Interviewer: The target is bacterial translation initiation factor IF-1, possibly only one domain of it. The binder is a nanobody.

Target sequence: MSDPDGLRGRVLEPLPNSLFRVELEGGGKVVAHAAGRARLASVRLLPGDRVLVELSATDPGRGRILSRVV

Starting nanobody, numbered sequentially along the chain: QVQLVESGGGLVQPRGSLRLSCAASGFAVSDALMSWYRQAPGKEREMVSTIGSDGSYKNYSDSVKGRFTISRDNAKNTVYLHMNSLKPEDTAVYYCNALYGDLHPWGQGTQVTVSS

Folding the sequences together gives this model.
């Protein structure tokens, strides 16, 4: 059982410019954009949705949402 | 109030080892996502390793996988980076960062220099 590529989080709210505020399960709130063009382009993220987030390699306050999770 | 202080940097020979420490105050490291970043001269700061609040999530950049280990001691409120098999390309200022609610504090940094 592994979680190879991201941090789990919960969408708190949508932000302008297709961004989202996400609360990470480890604590901390980040601003993230949806990624994975074919997969995430068809998915509407709502407050409360659980997501997998990859933090930016250069800015820990920013990330990209890789997918919705159950 | 919230503060991070790094220590343990220094000059080391190639293939040598160092252990960096990041002491936190004003919050418990078990309530935050803790990370190490580094910045070499003329380069952008880059992630090295991250440990989640319960310690089950650990991540490493590709450049350090297999050589560096992140760990945490909640009783001392401290996060460590154990660096092995050091290379000249690991030379940088190493910074500790926390994601704690809306707060994203950084430490002052500690210099690691790997000589030829």
């Amino acid at each position: 059982m592994s979680d190879p590529d991201g941090l789990r989080g919960r969408v708190l709210e949508p932000l302008p410019n297709s961004l989202f505020r996400v609360e990470l399960e480890g604590g901390g709130k980040v601003v993230a954009h949806a990624a994975g063009r074919a997969r995430l382009a068809s998915v509407r993220l709502l407050p409360g949705d659980r997501v997998l987030v990859e933090l930016s390699a250069t800015d820990p306050g920013r990330g990209r949402i890789l997918s919705r999770v159950v | 109030q919230v503060q991070l202080v790094e220590s343990g940097g220094g000059l080391v020979q190639p293939r040598g080892s160092l252990r960096l420490s990041c002491a936190a105050s004003g919050f418990a490291v078990s309530d935050a996502l803790m990370s190490w970043y580094r910045q070499a001269p003329g380069k952008e700061r880059e992630m090295v390793s991250t440990i989640g609040s319960d310690g089950s999530y650990k991540n490493y950049s590709d450049s350090v996988k297999g050589r560096f280990t992140i760990s945490r001691d909640n009783a001392k409120n401290t996060v460590y980076l154990h660096m092995n098999s050091l290379k000249p390309e690991d030379t940088a200022v190493y910074y500790c960062n926390a994601l704690y609610g809306d707060l994203h504090p950084w430490g002052q940094g500690t210099q690691v220099t790997v000589s030829s």

Every structure and every verdict on binding here comes from computer prediction; nothing has been measured in a laboratory.

Take the starting design as the reference, meaning the best design so far. The first variant carries S53→G in CDR2 + N97→P in CDR3. How does it fare?

Designer: Predicted binding is reduced, so the reference stays as it is. In the reference, the binder's S53 rests against the target's G26, while N97 sits against the target's P60. P97 keeps its contact with P60, but G53 is left with only a faint touch on G26. A likely reason is that glycine has no side chain to fill that space. Still, the two changes come together, so neither can be blamed alone.

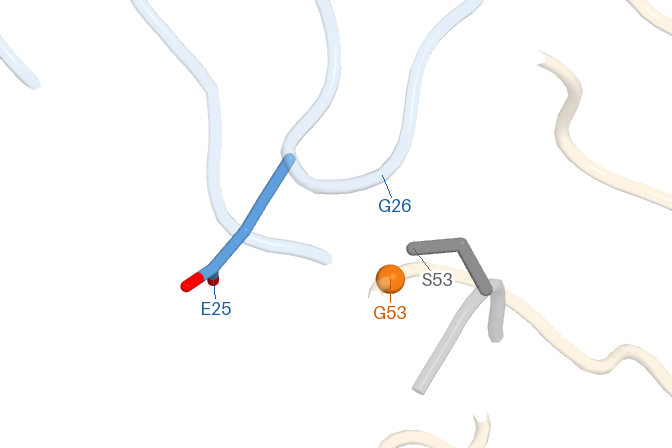
S53→G beside target residues E25 and G26, with the old side chain gray, the new one orange and the target blue. The close-ups each come from a single predicted structure, whose polar contacts are dashed; some don't hold up in repeat predictions, and the text doesn't count them.

Interviewer: The next variant has one change in each CDR: L33→I in CDR1 + Y57→H in CDR2 + G101→A in CDR3. What do the predictions say?

Designer: The variant is computed to be unfavorable, and the reference is kept. There, L33 lies against the target's L7 and L55, Y57 against G6 and L7, and G101 pairs backbone to backbone with the target's K29. With all three changed, the model no longer settles on a dependable binding arrangement, so there are no new contacts to read. L33→I is a mild swap between greasy side chains of equal size, and the contacts don't show which change matters most.

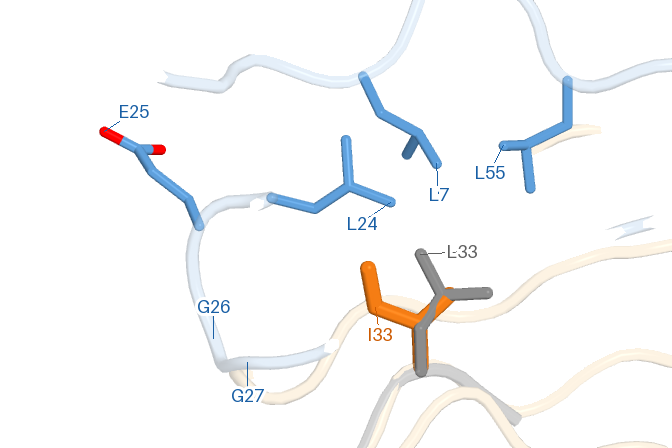
L33→I near target residues L7, L24, E25, G26, G27 and L55.

Interviewer: Now two CDR3 positions change: L99→I + H104→Y. Does the interaction improve?

Designer: Yes, the modelled interaction gets stronger, and both changes enter the reference. L99 touches the target's P60, whereas I99 sits against G28 and L55. H104 bonds through its side chain to the backbone of K29; Y104 keeps that hydrogen bond and also covers P60 and G61. One plausible reason is that tyrosine offers a larger aromatic surface while staying polar enough to hydrogen-bond. There is a cost elsewhere: the binder's Y37 loses its hydrogen bond to the backbone of the target's S56.

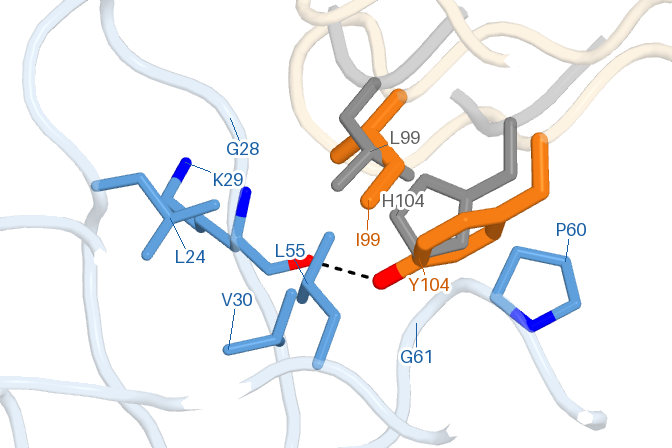
L99→I and H104→Y with target residues L24, G28, K29, V30, L55, P60 and G61.

Interviewer: From that updated reference, the next variant takes D31→A in CDR1 + N97→D and G101→P in CDR3. What happens?

Designer: The predicted effect is strongly negative, and none of the three is carried forward. D31 comes only faintly near the target's G26, so it has little contact to lose. N97 lies against P60, and G101 holds its backbone pairing with K29. In the variant, the prediction offers no trustworthy placement for any of them. Proline stiffens the backbone, which may disturb the pairing at position 101, but the other two changes could contribute as well.

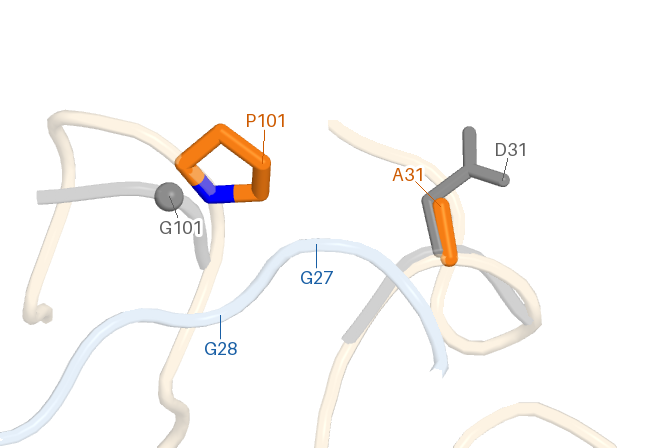
G101→P and D31→A near target residues G27 and G28, with the variant laid onto the earlier design's pose.

Interviewer: What about S53→F in CDR2 + I99→E and Y104→W in CDR3?

Designer: This variant is predicted to weaken binding by a large margin, so the reference stands. In it, the side chain of S53 hydrogen-bonds to the backbone of the target's E25, I99 packs against G28 and L55, and Y104 combines its bond to the K29 backbone with cover over P60 and G61. None of these contacts can be relied on after the changes. Glutamate probably suits position 99 poorly, since it puts a negative charge where a greasy side chain meets L55. The bulkier F53 and W104 remain possible contributors.

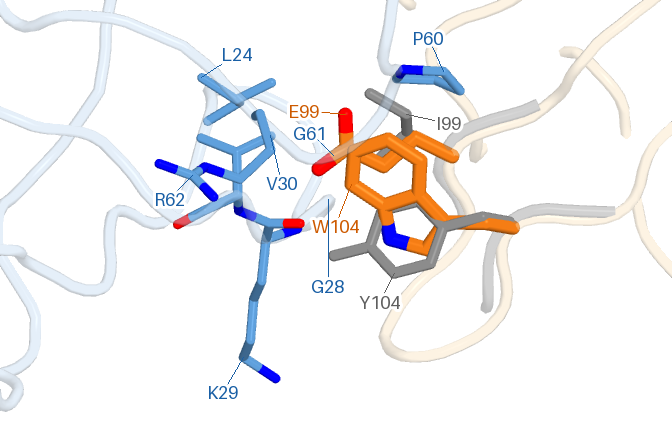
I99→E and Y104→W near target residues L24, G28, K29, V30, P60, G61 and R62, with the variant laid onto the earlier design's pose.

Interviewer: Next come L33→P in CDR1 + Y57→N in CDR2 + Y104→R in CDR3. Better or worse?

Designer: Much worse, by computation, and all three are dropped. The reference has L33 against the target's L7 and L55, Y57 against D3, G6 and L7, and Y104 on the K29 backbone, P60 and G61. The variant yields no binding arrangement the model trusts. At position 57, asparagine is smaller than tyrosine and has no aromatic ring, so it probably covers less of the target. How much of the loss belongs there, rather than at 33 or 104, is unknown.

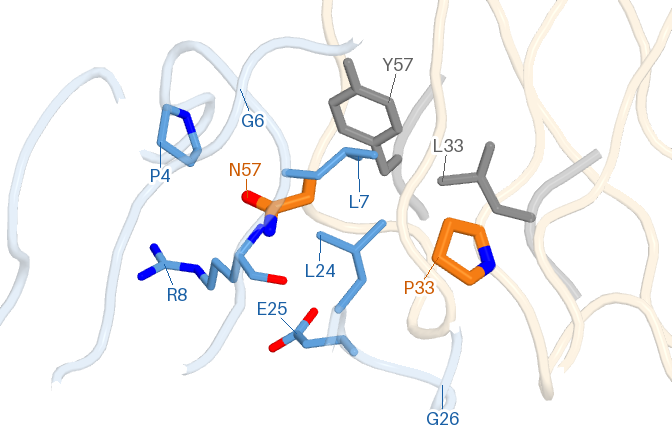
Y57→N and L33→P near target residues P4, G6, L7, R8, L24, E25 and G26.

Interviewer: The following variant returns to position 33 with L33→V, joined by D31→Y, also in CDR1, + S56→K in CDR2. What is the verdict?

Designer: Predicted binding is improved, and all three changes join the reference. The contacts alone give only a thin explanation. Y31 stays as faintly placed near the target's G26 as D31 is. V33 keeps L7 but gives up L55. S56 has no steady contact, while K56 comes lightly near D3 and P4. Lysine's positive charge may suit the negatively charged D3, though so slight a contact makes that tentative.

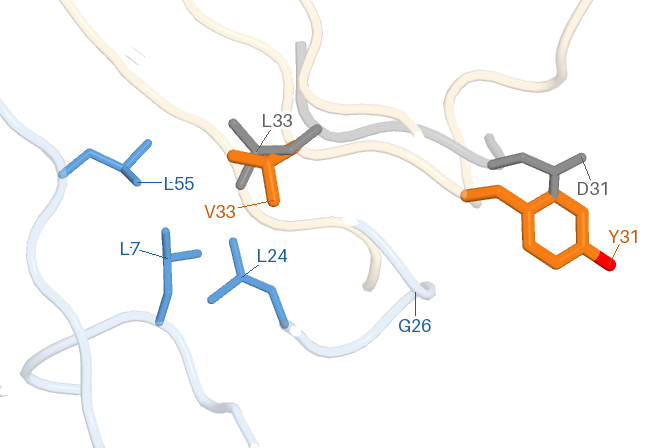
L33→V and D31→Y near target residues L7, L24, G26 and L55.

Interviewer: With Y31, V33 and K56 in place, what do S53→A in CDR2 + I99→V in CDR3 do?

Designer: Together they are predicted to strengthen binding, and both are kept. S53 gives up its side-chain hydrogen bond to the E25 backbone, but A53 rests against E25 instead. I99 touches G28, V30, L55 and P60; V99 retains only G28 and P60. Elsewhere, V33 gains contact with L24, and the binder's D54 now lies against E25. Perhaps the smaller side chains let the surfaces settle more closely, but the contacts don't prove it or separate the two changes.

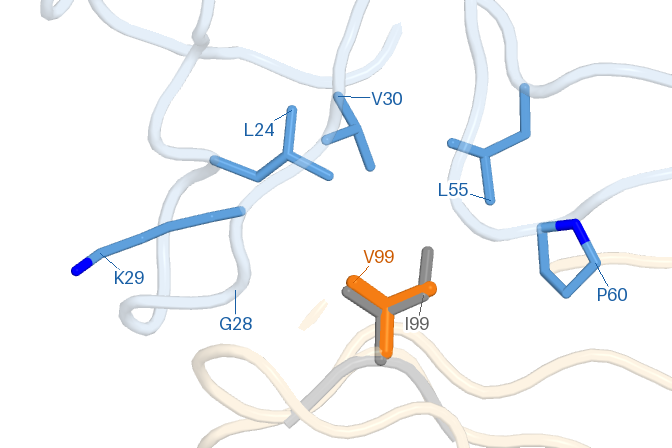
I99→V near target residues L24, G28, K29, V30, L55 and P60.

Interviewer: Now V33→F in CDR1 + N97→D in CDR3. What is the effect?

Designer: It is computed to be highly unfavorable, leaving the reference unchanged. V33 nestles against the target's L7 and L24, and N97 against P60. With the pair of changes, neither position has a dependable modelled contact. Phenylalanine is greasy like valine but much bulkier, so it may crowd this spot. N97→D adds a negative charge at the same time, which leaves the cause open.

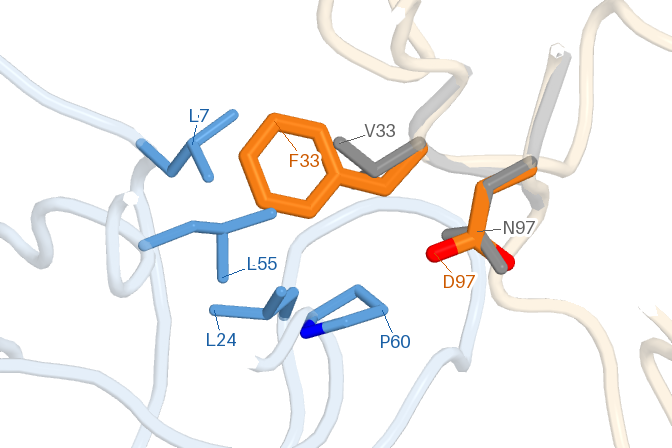
V33→F and N97→D near target residues L7, L24, L55 and P60, with the variant laid onto the earlier design's pose.

Interviewer: Consider V29→I in CDR1 + K56→R in CDR2 + Y104→H in CDR3. The last restores the starting residue at 104. Does that help or hurt?

Designer: The variant as a whole is computed to be favorable, so I29, R56 and H104 become part of the reference. Position 29 has no steady target contact before or after. K56 lies against P4; R56 keeps that and adds a side-chain hydrogen bond to the backbone of S2, despite sitting near the like-charged R8. H104 retains the bond to the K29 backbone and the contact with G61, but loses P60. The binder's D102 also regains a salt bridge with K29, and Y37 gains A57, while Y57 loses P4. Arginine's extra hydrogen-bonding capacity may help, though credit can't be assigned within the trio.

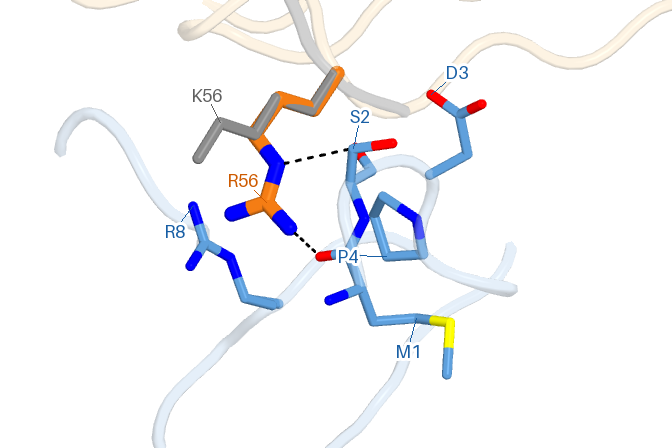
K56→R near target residues M1, S2, D3, P4 and R8.

Interviewer: How does the new reference respond to V33→Y in CDR1 + R56→K in CDR2 + D102→Q in CDR3?

Designer: The modelled interaction gets far weaker, and the three changes are rejected. V33 covers L7 and L24, R56 bonds to the S2 backbone and touches P4, and D102 forms its salt bridge with the target's K29. The variant has no reliable arrangement to replace these. Glutamine carries no charge, so it cannot keep that salt bridge, which is one likely weakness. K56 is part of an earlier reference, so lysine there is not unworkable in itself.

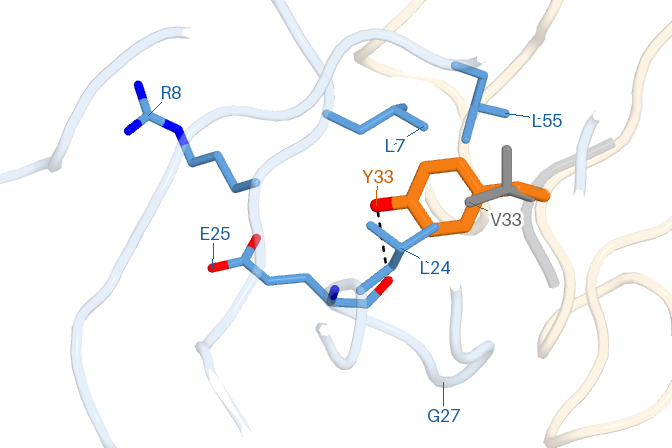
V33→Y near target residues L7, R8, L24, E25, G27 and L55.

Interviewer: What follows from Y31→D in CDR1 + D54→N and R56→S in CDR2?

Designer: Predicted binding is essentially unchanged, so the reference is retained without these changes. D31 stays as loosely near G26, G27 and G28 as Y31. D54 has a salt bridge with the target's R8 and a backbone hydrogen bond to E25, but its negative charge also sits close to E25's. N54 loses the salt bridge yet still hydrogen-bonds to E25. S56 only grazes S2, D3 and P4, and Y57 loses D5. Removing the charge at 54 may sacrifice an attraction and relieve a repulsion, which would fit the even result.

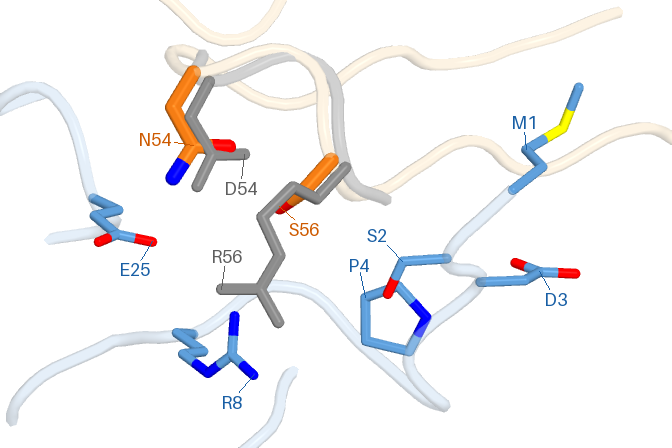
R56→S and D54→N near target residues M1, S2, D3, P4, R8 and E25.

Interviewer: Next is G52→I in CDR2 + V99→Y and H104→N in CDR3. Where does that lead?

Designer: To a large predicted loss, with the reference kept. G52 passes lightly by the target's L7 and E25, V99 packs against G28, V30 and P60, and H104 bonds to the K29 backbone while touching G61. The model cannot place the changed residues with confidence. Both I52 and Y99 are much larger than what they replace, so crowding is a reasonable suspicion, but H104→N may matter too.

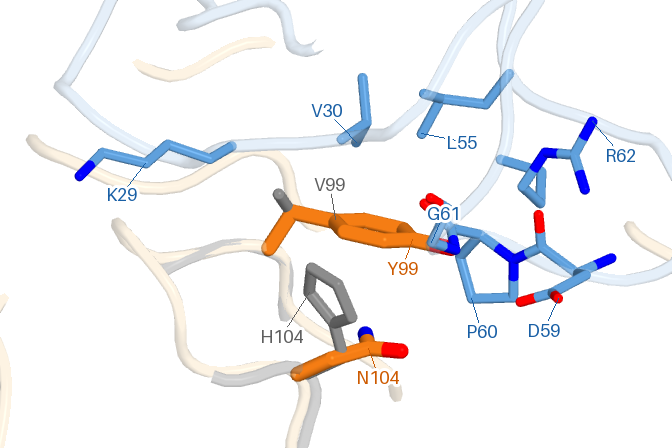
V99→Y and H104→N near target residues K29, V30, L55, D59, P60, G61 and R62, with the variant laid onto the earlier design's pose.

Interviewer: And Y57→M and N59→H in CDR2 + H104→Y in CDR3?

Designer: The predicted effect is again strongly negative; nothing is carried forward. Here, though, the contacts can still be read. M57 keeps G6 and L7 but loses D5, and H59 loses N59's faint approach to E54. Y104 preserves the K29 backbone bond and the G61 contact. Elsewhere, R56 leaves P4 and D102 loses its salt bridge with K29. Losing that charge pairing is a plausible part of the decline, though these contacts hardly account for its full size.

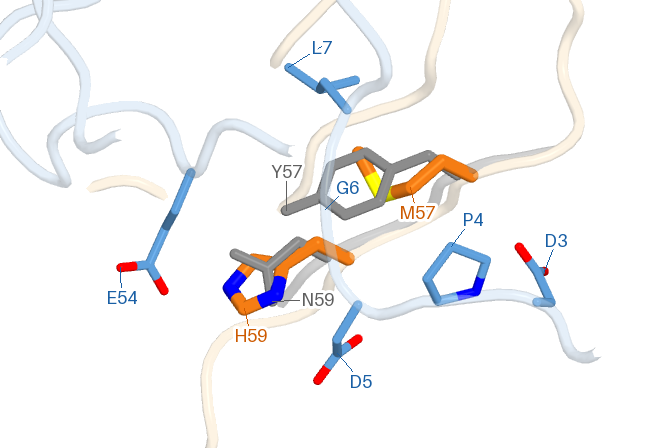
Y57→M and N59→H near target residues D3, P4, D5, G6, L7 and E54.

Interviewer: What if Y31→W in CDR1 is combined with G52→L in CDR2 + G101→M in CDR3?

Designer: The combination is predicted to weaken binding greatly, and the reference remains in place. Y31 is only loosely near the target's three glycines, G26 to G28. G52 skims L7 and E25, and G101 pairs with the K29 backbone. No dependable contacts survive in the model. Leucine and methionine both put sizeable side chains where glycine has none, so lack of room is a fair inference, without showing which site matters more.

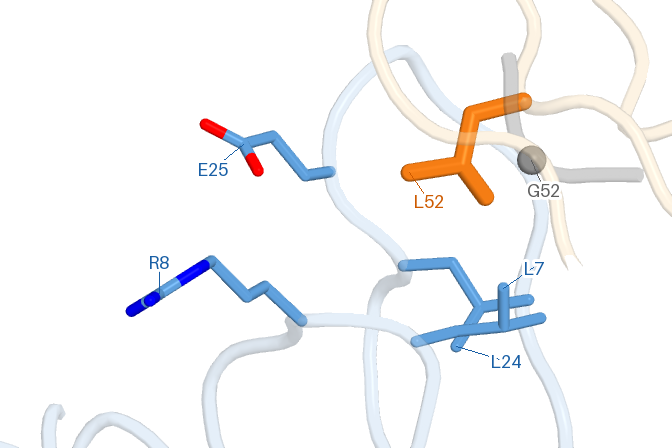
G52→L near target residues L7, R8, L24 and E25.

Interviewer: Then G52→H in CDR2 + D102→Q in CDR3?

Designer: That variant is computed to be far less favorable, so the reference holds. G52 is the residue lying lightly by L7 and E25, and D102 the one in the salt bridge with K29. Neither has a trustworthy placement after the changes. Histidine adds bulk at 52 and glutamine removes the charge at 102; either could plausibly hurt, and this pair doesn't separate them.

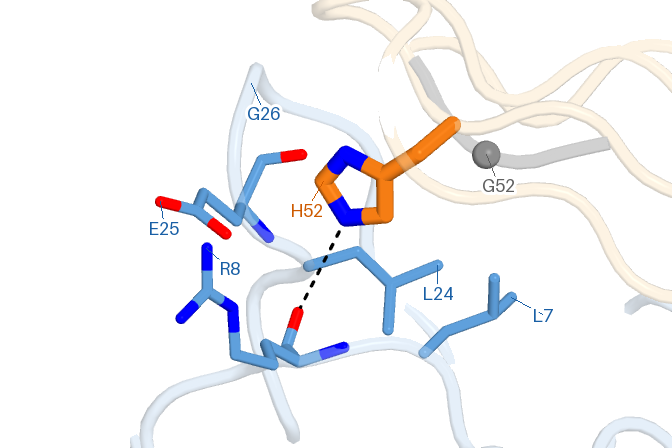
G52→H near target residues L7, R8, L24, E25 and G26.

Interviewer: That is the last variant. Which design comes out best?

Designer: The reference that includes I29, R56 and H104, with Y31, V33, A53 and V99 from earlier rounds. It is predicted to bind far better than the starting design, and its modelled interface is confident. Position 104 ends as the histidine it starts with.

Final nanobody: QVQLVESGGGLVQPRGSLRLSCAASGFAISYAVMSWYRQAPGKEREMVSTIGADGRYKNYSDSVKGRFTISRDNAKNTVYLHMNSLKPEDTAVYYCNAVYGDLHPWGQGTQVTVSS

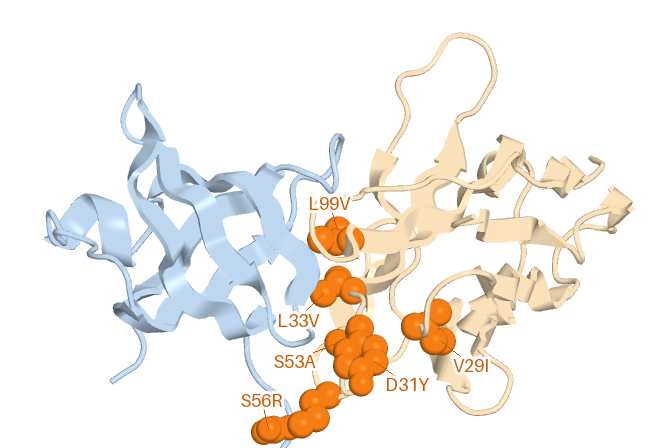
The whole final complex, with the target pale blue, the binder pale orange and the side chains that differ from the start shown as orange spheres.

Interviewer: So what does this target want from a binder?

Designer: The predictions favor a compact greasy side chain at 33, against the target's L7 and L24. Leucine and valine both serve in references, while isoleucine, proline, phenylalanine and tyrosine appear only in losing combinations. Position 99, facing G28, V30 and P60, follows a similar pattern: leucine, isoleucine and valine are accepted, but variants with glutamate or tyrosine fail.

Around K29, they favor keeping G101 for its backbone pairing, D102 for its negative charge, and histidine or tyrosine at 104 for the bond to the K29 backbone. Every replacement tried at 101 or 102 sits in a losing variant, always with other changes.

In CDR2, G52 is best left without a side chain, and a small residue such as alanine or serine suits 53, beside E25. Tyrosine at 57 is worth keeping against D5, G6 and L7. Arginine at 56 can reach S2 and P4, but the even result with serine suggests it isn't essential. The same variant suggests that D54's charge may be dispensable. N97 is best kept against P60, since proline and aspartate there both occur in losing variants.

The main things to avoid are bulk at 52, a charge at 99 and loss of the negative charge at 102. Because most changes are tested in groups, these are leanings to check one change at a time, and then in the laboratory.